Researcher: The target is a GAF domain-containing protein from Streptomyces: MRLLGRSGDGAAAEDFGFLGLLLAGDRDIAGFVERTIGQVVAYDERRGTDLLRTLDAYFTCGMSPARTKDELHVHVNTVAQRLERVGRLLGEDWQSPARALEIQLALRLHRLSAPPRH

The starting antibody Fv is: VH: QVQLKQSGAELVRPGASVKLSCKASGYTFTTYGINWLKKRPGQGLEWIARINLSLGVIYYNENFKDKATLTAEKSSSNVYMQLSSLTSEDSAVYFCARVESLRGGGNTGALGVWGTGTTVTVSS VL: DIVMTQSQKFMSTSGGDRVSITCKTSQNIDNDVAWFQQKPGQSPKLLIYSASNRYTGVSDRFTGSGSGTEFIFTISYAQSEDLADYFCHQQEDVPPTFGAGTKLELK

This is the structural model for those sequences.
């Protein structure tokens, strides 16, 4: 996996922000992702749901259920029900500043390490 | 310690309204949703509604959407449920309840924190 | 709505025996079942969550099992303090729903 591209004389950690800090000398990226969002990934696989996609869109839409429903083309109640399921899976404090940062980081790392097809 | 304190018993007349309160303490009020439930003698519990303060949404059981209205007051950590157009069918004990965060086991949410209940009696 | 069916309205014990209560659901809910105890004049108490996990402080005499559409709650050695109503509950879907309850009584 080549998450930090080499350009010229090498890639600095600040070129990827927090991702660079996590990737430097740390082989437990998969462990971090699993501990942070693994229950959501597993639930989606087991039930055929879109919790992970909904969670990612929610953060991208500024933590707004109304914008998220427009992005996903579903009813706002569907967004809310999925996010309440996320809270039951990850802990009800999942929107606290520290937890939200960890989850957003895990979502980005998951996308980088999930190579199904293009 | 996490607590939900409910208001005292209510004796009301048919057609009136009543407003029940549930005061939360011992945790960050907006982190957890508050559920309201109805218990009549000889019957199972019925879920009425839930207010989720972090998402800014309120869910109502379809059977109660014209009966119950939830509001919250963040400054006092109170959730309120107003019951309108009361009939004898509304005589019950009403509970507020919150999910307990139980990490591990896949599904970590369960109604582990309950108020003591408020008895509403609608006299004929 | 997901229907939670407890077919036994009453169960009797003479003390020291094993009591099992079944909860059937109208659709698959994985393991998203909780079991509650309620004594007269008291609030419900959570005993079991996620079908089989004991809540904090709950005696190991209480166990839960099952998945999908059939769930079993068991008291391995019934005692006088266990005389109460017991009911199952699901949160897999909105609205959350409850079984009608099973009352455990002395013979």
């Amino acid at each position: 996996m080549r998450l930090l591209g080499r350009s010229g004389d090498g890639a600095a950690a600040e070129d990827f922000g927090f991702l660079g800090l996590l990737l430097a000398g740390d082989r437990d990226i998969a462990g971090f992702v699993e501990r942070t969002i693994g229950q959501v990934v597993a639930y989606d696989e087991r039930r055929g749901t879109d919790l992970l996609r909904t969670l990612d869109a929610y953060f991208t839409c500024g933590m707004s259920p109304a914008r998220t429903k427009d992005e996903l083309h579903v009813h706002v109640n569907t967004v809310a029900q999925r996010l309440e399921r996320v809270g039951r899976l990850l802990g009800e404090d999942w929107q606290s500043p520290a937890r939200a940062l960890e989850i957003q980081l895990a979502l980005r790392l998951h996308r980088l390490s999930a190579p199904p097809r293009h | 310690q996490v607590q939900l304190k409910q208001s005292g018993a209510e004796l009301v007349r048919p057609g009136a309204s009543v407003k029940l309160s549930c005061k939360a303490s011992g945790y960050t009020f907006t982190t957890y949703g508050i559920n309201w439930l109805k218990k009549r003698p000889g019957q199972g519990l019925e879920w009425i509604a839930r207010i989720n303060l972090s998402l800014g949404v309120i869910y109502y059981n379809e059977n109660f959407k014209d009966k119950a209205t939830l509001t919250a007051e963040k400054s006092s950590s109170n959730v309120y449920m107003q019951l309108s157009s009361l009939t004898s069918e509304d005589s019950a004990v009403y509970f507020c309840a919150r999910v307990e965060s139980l990490r591990g086991g896949g599904n970590t949410g369960a109604l582990g924190v309950w108020g003591t209940g408020t008895t509403v009696t609608v006299s004929s | 709505d997901i229907v939670m069916t407890q077919s036994q309205k009453f169960m009797s014990t003479s003390g020291g025996d094993r009591v099992s209560i079944t909860c059937k659901t109208s659709q698959n809910i994985d393991n998203d079942v909780a079991w509650f105890q309620q004594k007269p004049g008291q609030s419900p108490k959570l005993l079991i969550y996620s079908a089989s996990n004991r809540y904090t402080g709950v005696s190991d005499r209480f166990t839960g099992s099952g998945s999908g559409t059939e769930f079993i709650f068991t008291i391995s050695y019934a005692q006088s303090e266990d005389l109460a109503d017991y009911f199952c509950h699901q949160q897999e879907d909105v609205p959350p729903t409850f079984g009608a309850g099973t009352k455990l009584e002395l013979k």

Where do they meet?

Modeller: On target helices and a neighbouring loop. Numbering is sequential along each chain; H: and L: mark heavy and light chains, and target residues have no prefix. The light chain faces basic R46, R47 and R85, the heavy chain meets acidic E84, E92 and D93, and both reach R88. All structures and outcomes here are computed predictions, with no binding measured.

Researcher: What do H:S54G and L:D30N do?

Modeller: Predicted affinity falls, so the start remains the current lead. Glycine in CDR-H2 loses serine's hydrogen bond to Q95, and neutral asparagine in CDR-L1 gives up the salt bridges to R46 and R47. Either loss could matter.

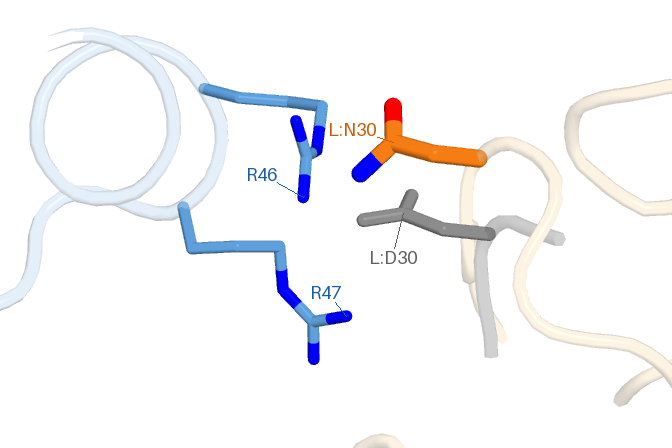
L:D30N beside R46 and R47, with the old side chain gray, the new orange and target residues blue. Here and below, any dashes link polar atoms that lie close in one sampled model; the text counts only contacts that most of the models share.

Researcher: And H:G33S with L:Y55H?

Modeller: Predicted affinity rises, and this candidate becomes the current lead. In CDR-H1, H:S33 forms a backbone hydrogen bond to E92 that glycine lacked, perhaps because serine restricts the loop. Position L:55 in CDR-L2 makes no lasting contact either way, though it could contribute indirectly.

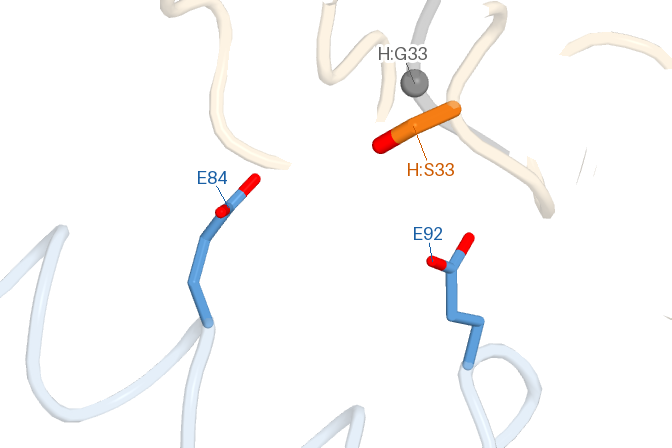
H:G33S near E84 and E92.

Researcher: How about H:Y32R and H:S101A?

Modeller: Predicted affinity falls sharply. H:Y32 lay against E92, while H:S101 in CDR-H3 only grazed D93. The candidate cannot be placed reliably, so its new contacts are unknown.

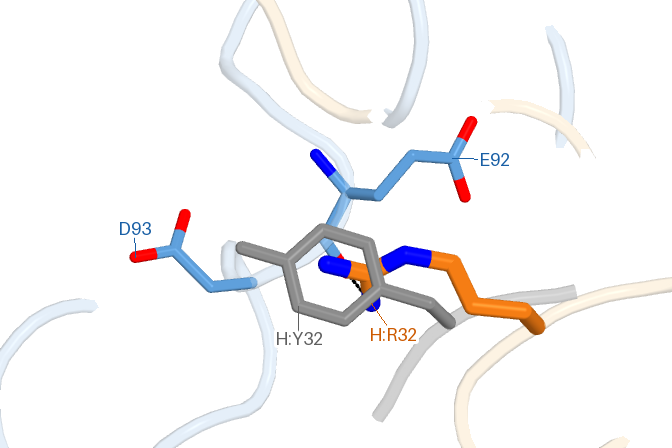
H:Y32R near E92 and D93.

Researcher: H:Y32A with H:R50L?

Modeller: Predicted affinity falls steeply, with no dependable binding arrangement. Alanine removes the ring against E92, and leucine cannot reproduce the CDR-H2 salt bridge from H:R50 to E84. Both losses are plausible causes.

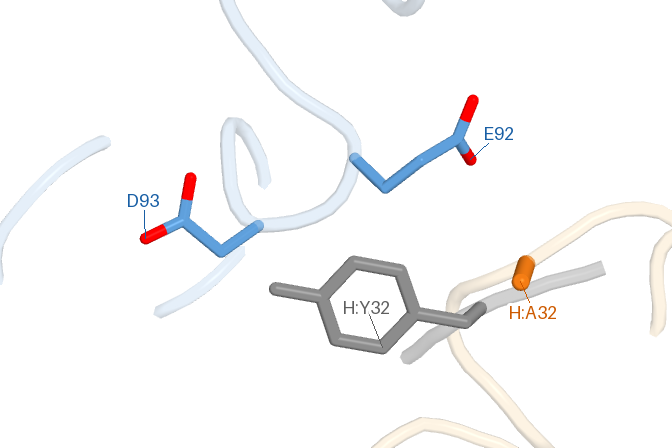
H:Y32A beside E92 and D93.

Researcher: What follows from H:L55K and L:N28D?

Modeller: A large fall in predicted affinity. H:L55 rested on L83, and the L:N28 backbone hydrogen-bonded to R47. The new geometry is uncertain, but a charged lysine probably suits hydrophobic L83 poorly.

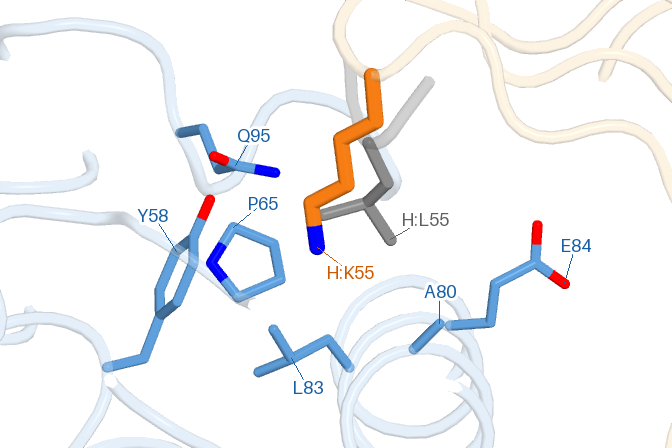
H:L55K laid onto the earlier design's pose, near Y58, A80, L83 and E84.

Researcher: What about H:T108S and L:D32E?

Modeller: Predicted affinity falls. In CDR-H3, H:T108 hydrogen-bonded to the backbones of R88 and G91, whereas serine only brushes R88. In CDR-L1, glutamate keeps aspartate's charge yet loses its salt bridge to R88, suggesting that length matters there.

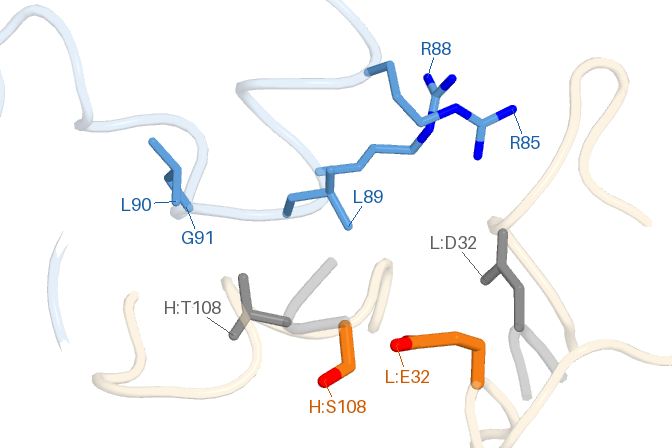
H:T108S and L:D32E around R85, R88 and G91.

Researcher: And H:V99A with H:T108G?

Modeller: Predicted affinity holds about level, and neither replacement is kept. The smaller alanine in CDR-H3 loses most of valine's contact with E92. Glycine drops the bond to G91 but preserves the backbone bond to R88, which may be the more important one.

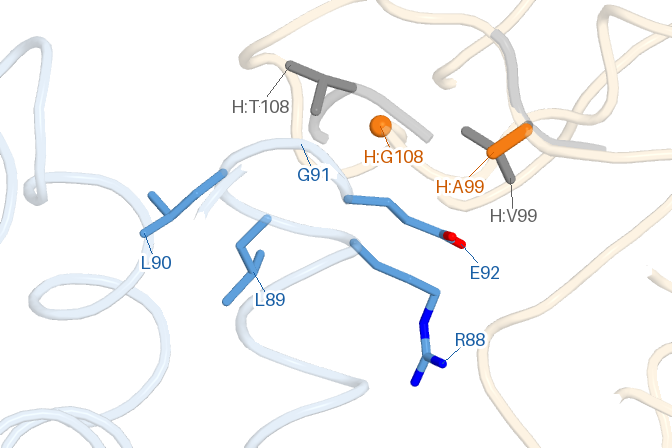
H:T108G and H:V99A near R88, G91 and E92.

Researcher: How do H:Y32N and H:S33K fare?

Modeller: Predicted affinity falls. Lysine trades serine's backbone bond for a salt bridge to E92 and lies against E84. However, asparagine loses tyrosine's packing with E92, and H:T31 loses its contact with D93. The added charge pairing apparently cannot compensate.

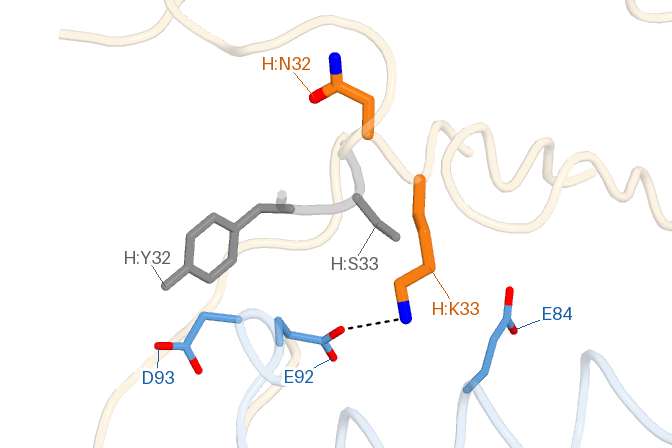
H:S33K and H:Y32N beside E84, E92 and D93.

Researcher: H:V99R together with L:D30W?

Modeller: This candidate's predicted affinity falls. Tryptophan lies against R46 and R47 but cannot form aspartate's salt bridges. H:R99 contacts the like-charged R88, where valine met E92, and the bond from H:S54 to Q95 disappears. Poorer charge matching is a likely explanation.

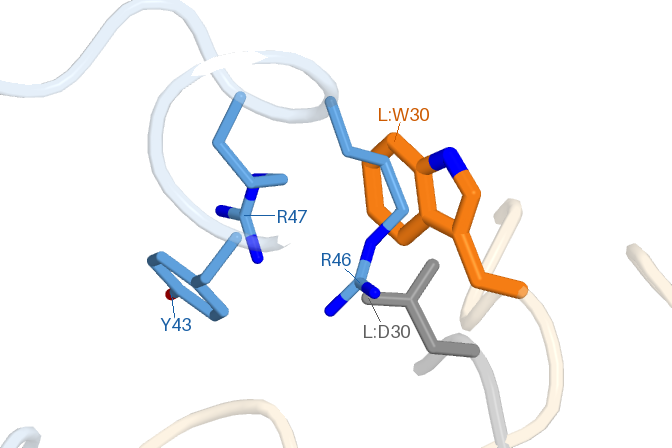
L:D30W near Y43, R46 and R47.

Researcher: What happens with H:N52K and L:E92Q?

Modeller: Predicted affinity falls a long way. Lysine in CDR-H2 loses asparagine's hydrogen bond to E84, and that loop's contacts with Q95 and L83 go too. In CDR-L3, glutamine hydrogen-bonds to R47 and keeps the backbone bond to R85, but forfeits glutamate's salt bridges to both and its bond to Y43.

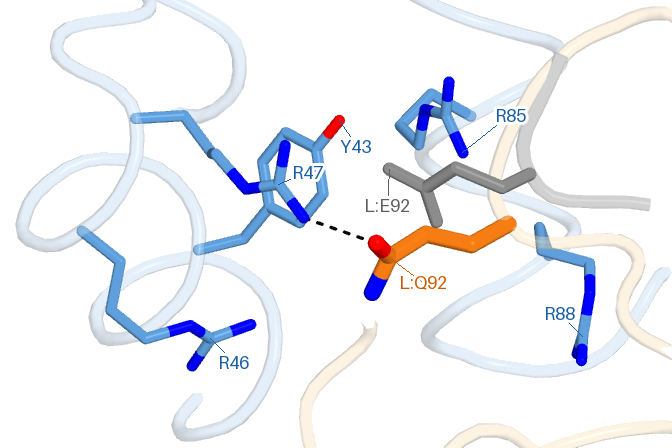
L:E92Q among Y43, R47 and R85.

Researcher: And H:Y32H with L:D32Q?

Modeller: There is a fall in predicted affinity. Histidine's ring still rests against E92, while neutral glutamine loses the salt bridge to R88. That points toward L:D32Q, although this pair cannot separate the effects.

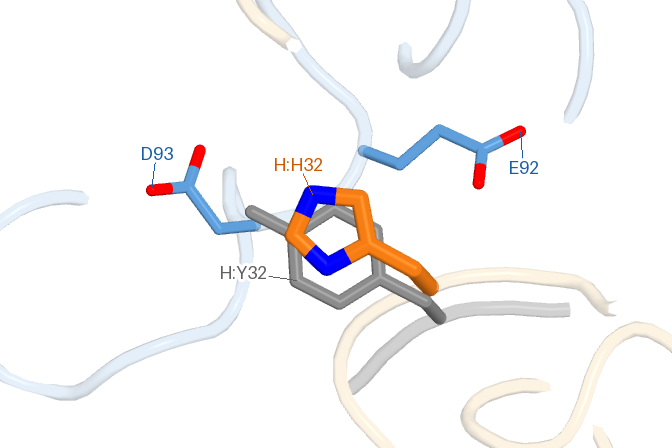
H:Y32H beside E92 and D93.

Researcher: What about H:Y32R with H:L55Q?

Modeller: Predicted affinity falls heavily. The aromatic ring at E92 and the hydrophobic side chain at L83 both give way to flexible, polar groups. No trustworthy placement emerges to show what those groups do.

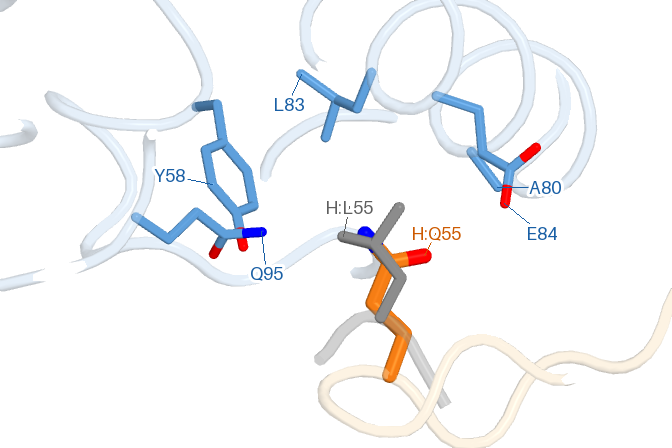
H:L55Q laid onto the earlier design's pose, near Y58, L83 and E84.

Researcher: H:Y59R and L:P96E?

Modeller: Predicted affinity rises, and both replacements join the current lead. In CDR-H2, tyrosine's packing against E84 becomes a salt bridge alongside that of H:R50, plausibly a better match for this acid. Position L:96 in CDR-L3 has no stable target contact before or after. Elsewhere, H:N52 loses its bond to E84, the H:G109 backbone gains one to R88, and L:Q91 now bonds to R88 through its side chain instead of its backbone.

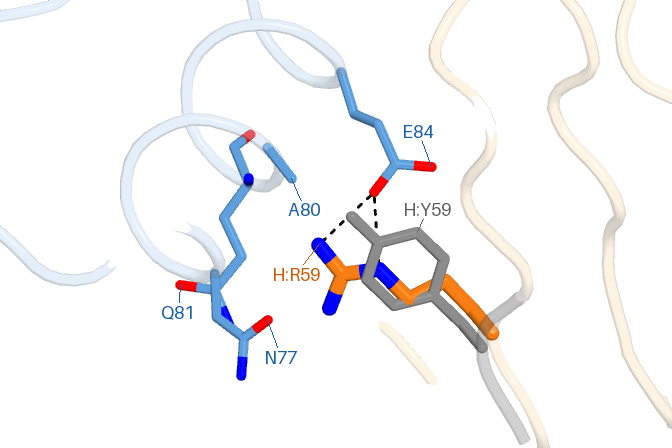
H:Y59R near A80, Q81 and E84.

Researcher: What do H:G56D and L:E92F do?

Modeller: They make predicted affinity rise, giving a new current lead. Phenylalanine surrenders glutamate's salt bridges and Y43 hydrogen bond, but settles against Y43, R47 and R85, keeping the backbone bond to R85. An aromatic ring can pair well with tyrosine and arginine, which may explain the gain. L:N28 also gains hydrogen bonds to R47. Neither residue at H:56 engages the target steadily, though an indirect effect remains possible.

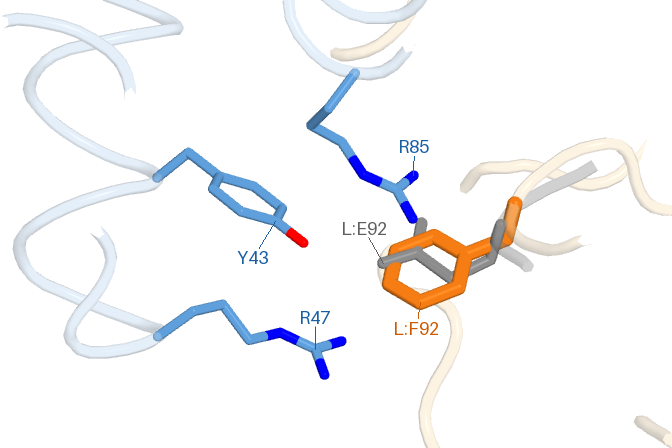
L:E92F among Y43, R47 and R85.

Researcher: And H:V57N with H:N107M?

Modeller: Predicted affinity is essentially unchanged, so the current lead stays. H:N57 contacts A80 and hydrogen-bonds to E84, both of which valine only skimmed. Methionine in CDR-H3 loses asparagine's faint contact with R88 and L89. The contacts do not explain why the added bond brings no benefit.

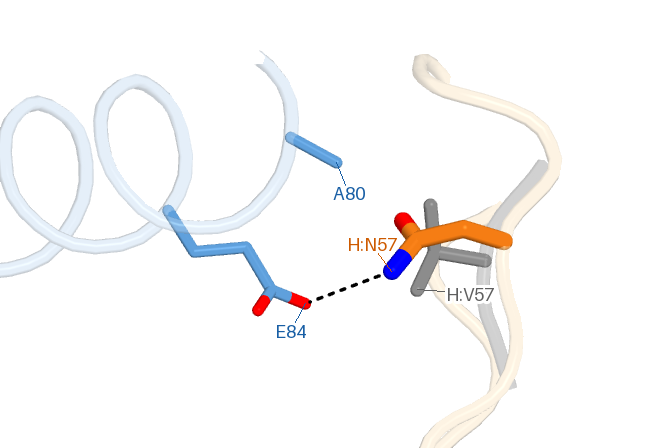
H:V57N beside A80 and E84.

Researcher: Which design is best overall?

Modeller: The one carrying H:G33S, H:G56D, H:Y59R, L:Y55H, L:E92F and L:P96E. Its predicted affinity is far above the start's, and its interface is modelled with confidence: VH: QVQLKQSGAELVRPGASVKLSCKASGYTFTTYSINWLKKRPGQGLEWIARINLSLDVIRYNENFKDKATLTAEKSSSNVYMQLSSLTSEDSAVYFCARVESLRGGGNTGALGVWGTGTTVTVSS VL: DIVMTQSQKFMSTSGGDRVSITCKTSQNIDNDVAWFQQKPGQSPKLLIYSASNRHTGVSDRFTGSGSGTEFIFTISYAQSEDLADYFCHQQFDVPETFGAGTKLELK

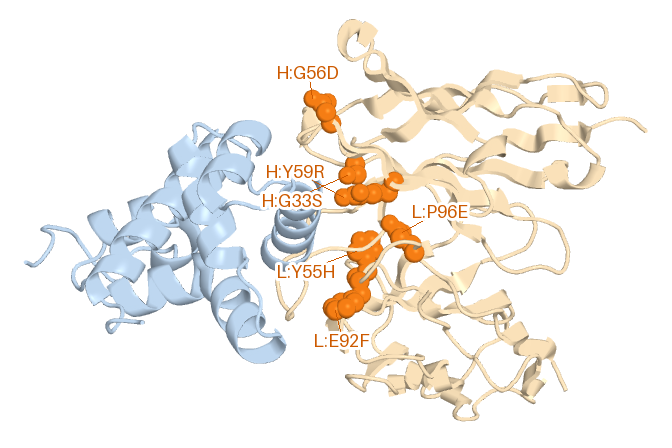
The whole final complex, with the target pale blue, the binder pale orange and side chains that differ from the start as orange spheres.

Researcher: What does this target want from a binder?

Modeller: The replacements came in pairs, so individual preferences are inferences. The predictions favor arginines at H:50 and H:59 facing E84, aspartate at L:30 for R46 and R47, and aspartate at L:32 for R88. They also favor close packing: phenylalanine at L:92 against Y43, R47 and R85, tyrosine at H:32 against E92, and leucine at H:55 against L83. Backbone hydrogen bonds from H:S33 to E92 and from CDR-H3 to R88 complete the pattern.

They disfavor neutralizing those CDR-L1 aspartates, lengthening L:D32, removing the H:32 ring or making H:55 polar. Charge matching alone is an unreliable guide: candidates with arginine or lysine at H:32, H:33, H:52 or H:99 all lose predicted affinity, despite the target's nearby acids.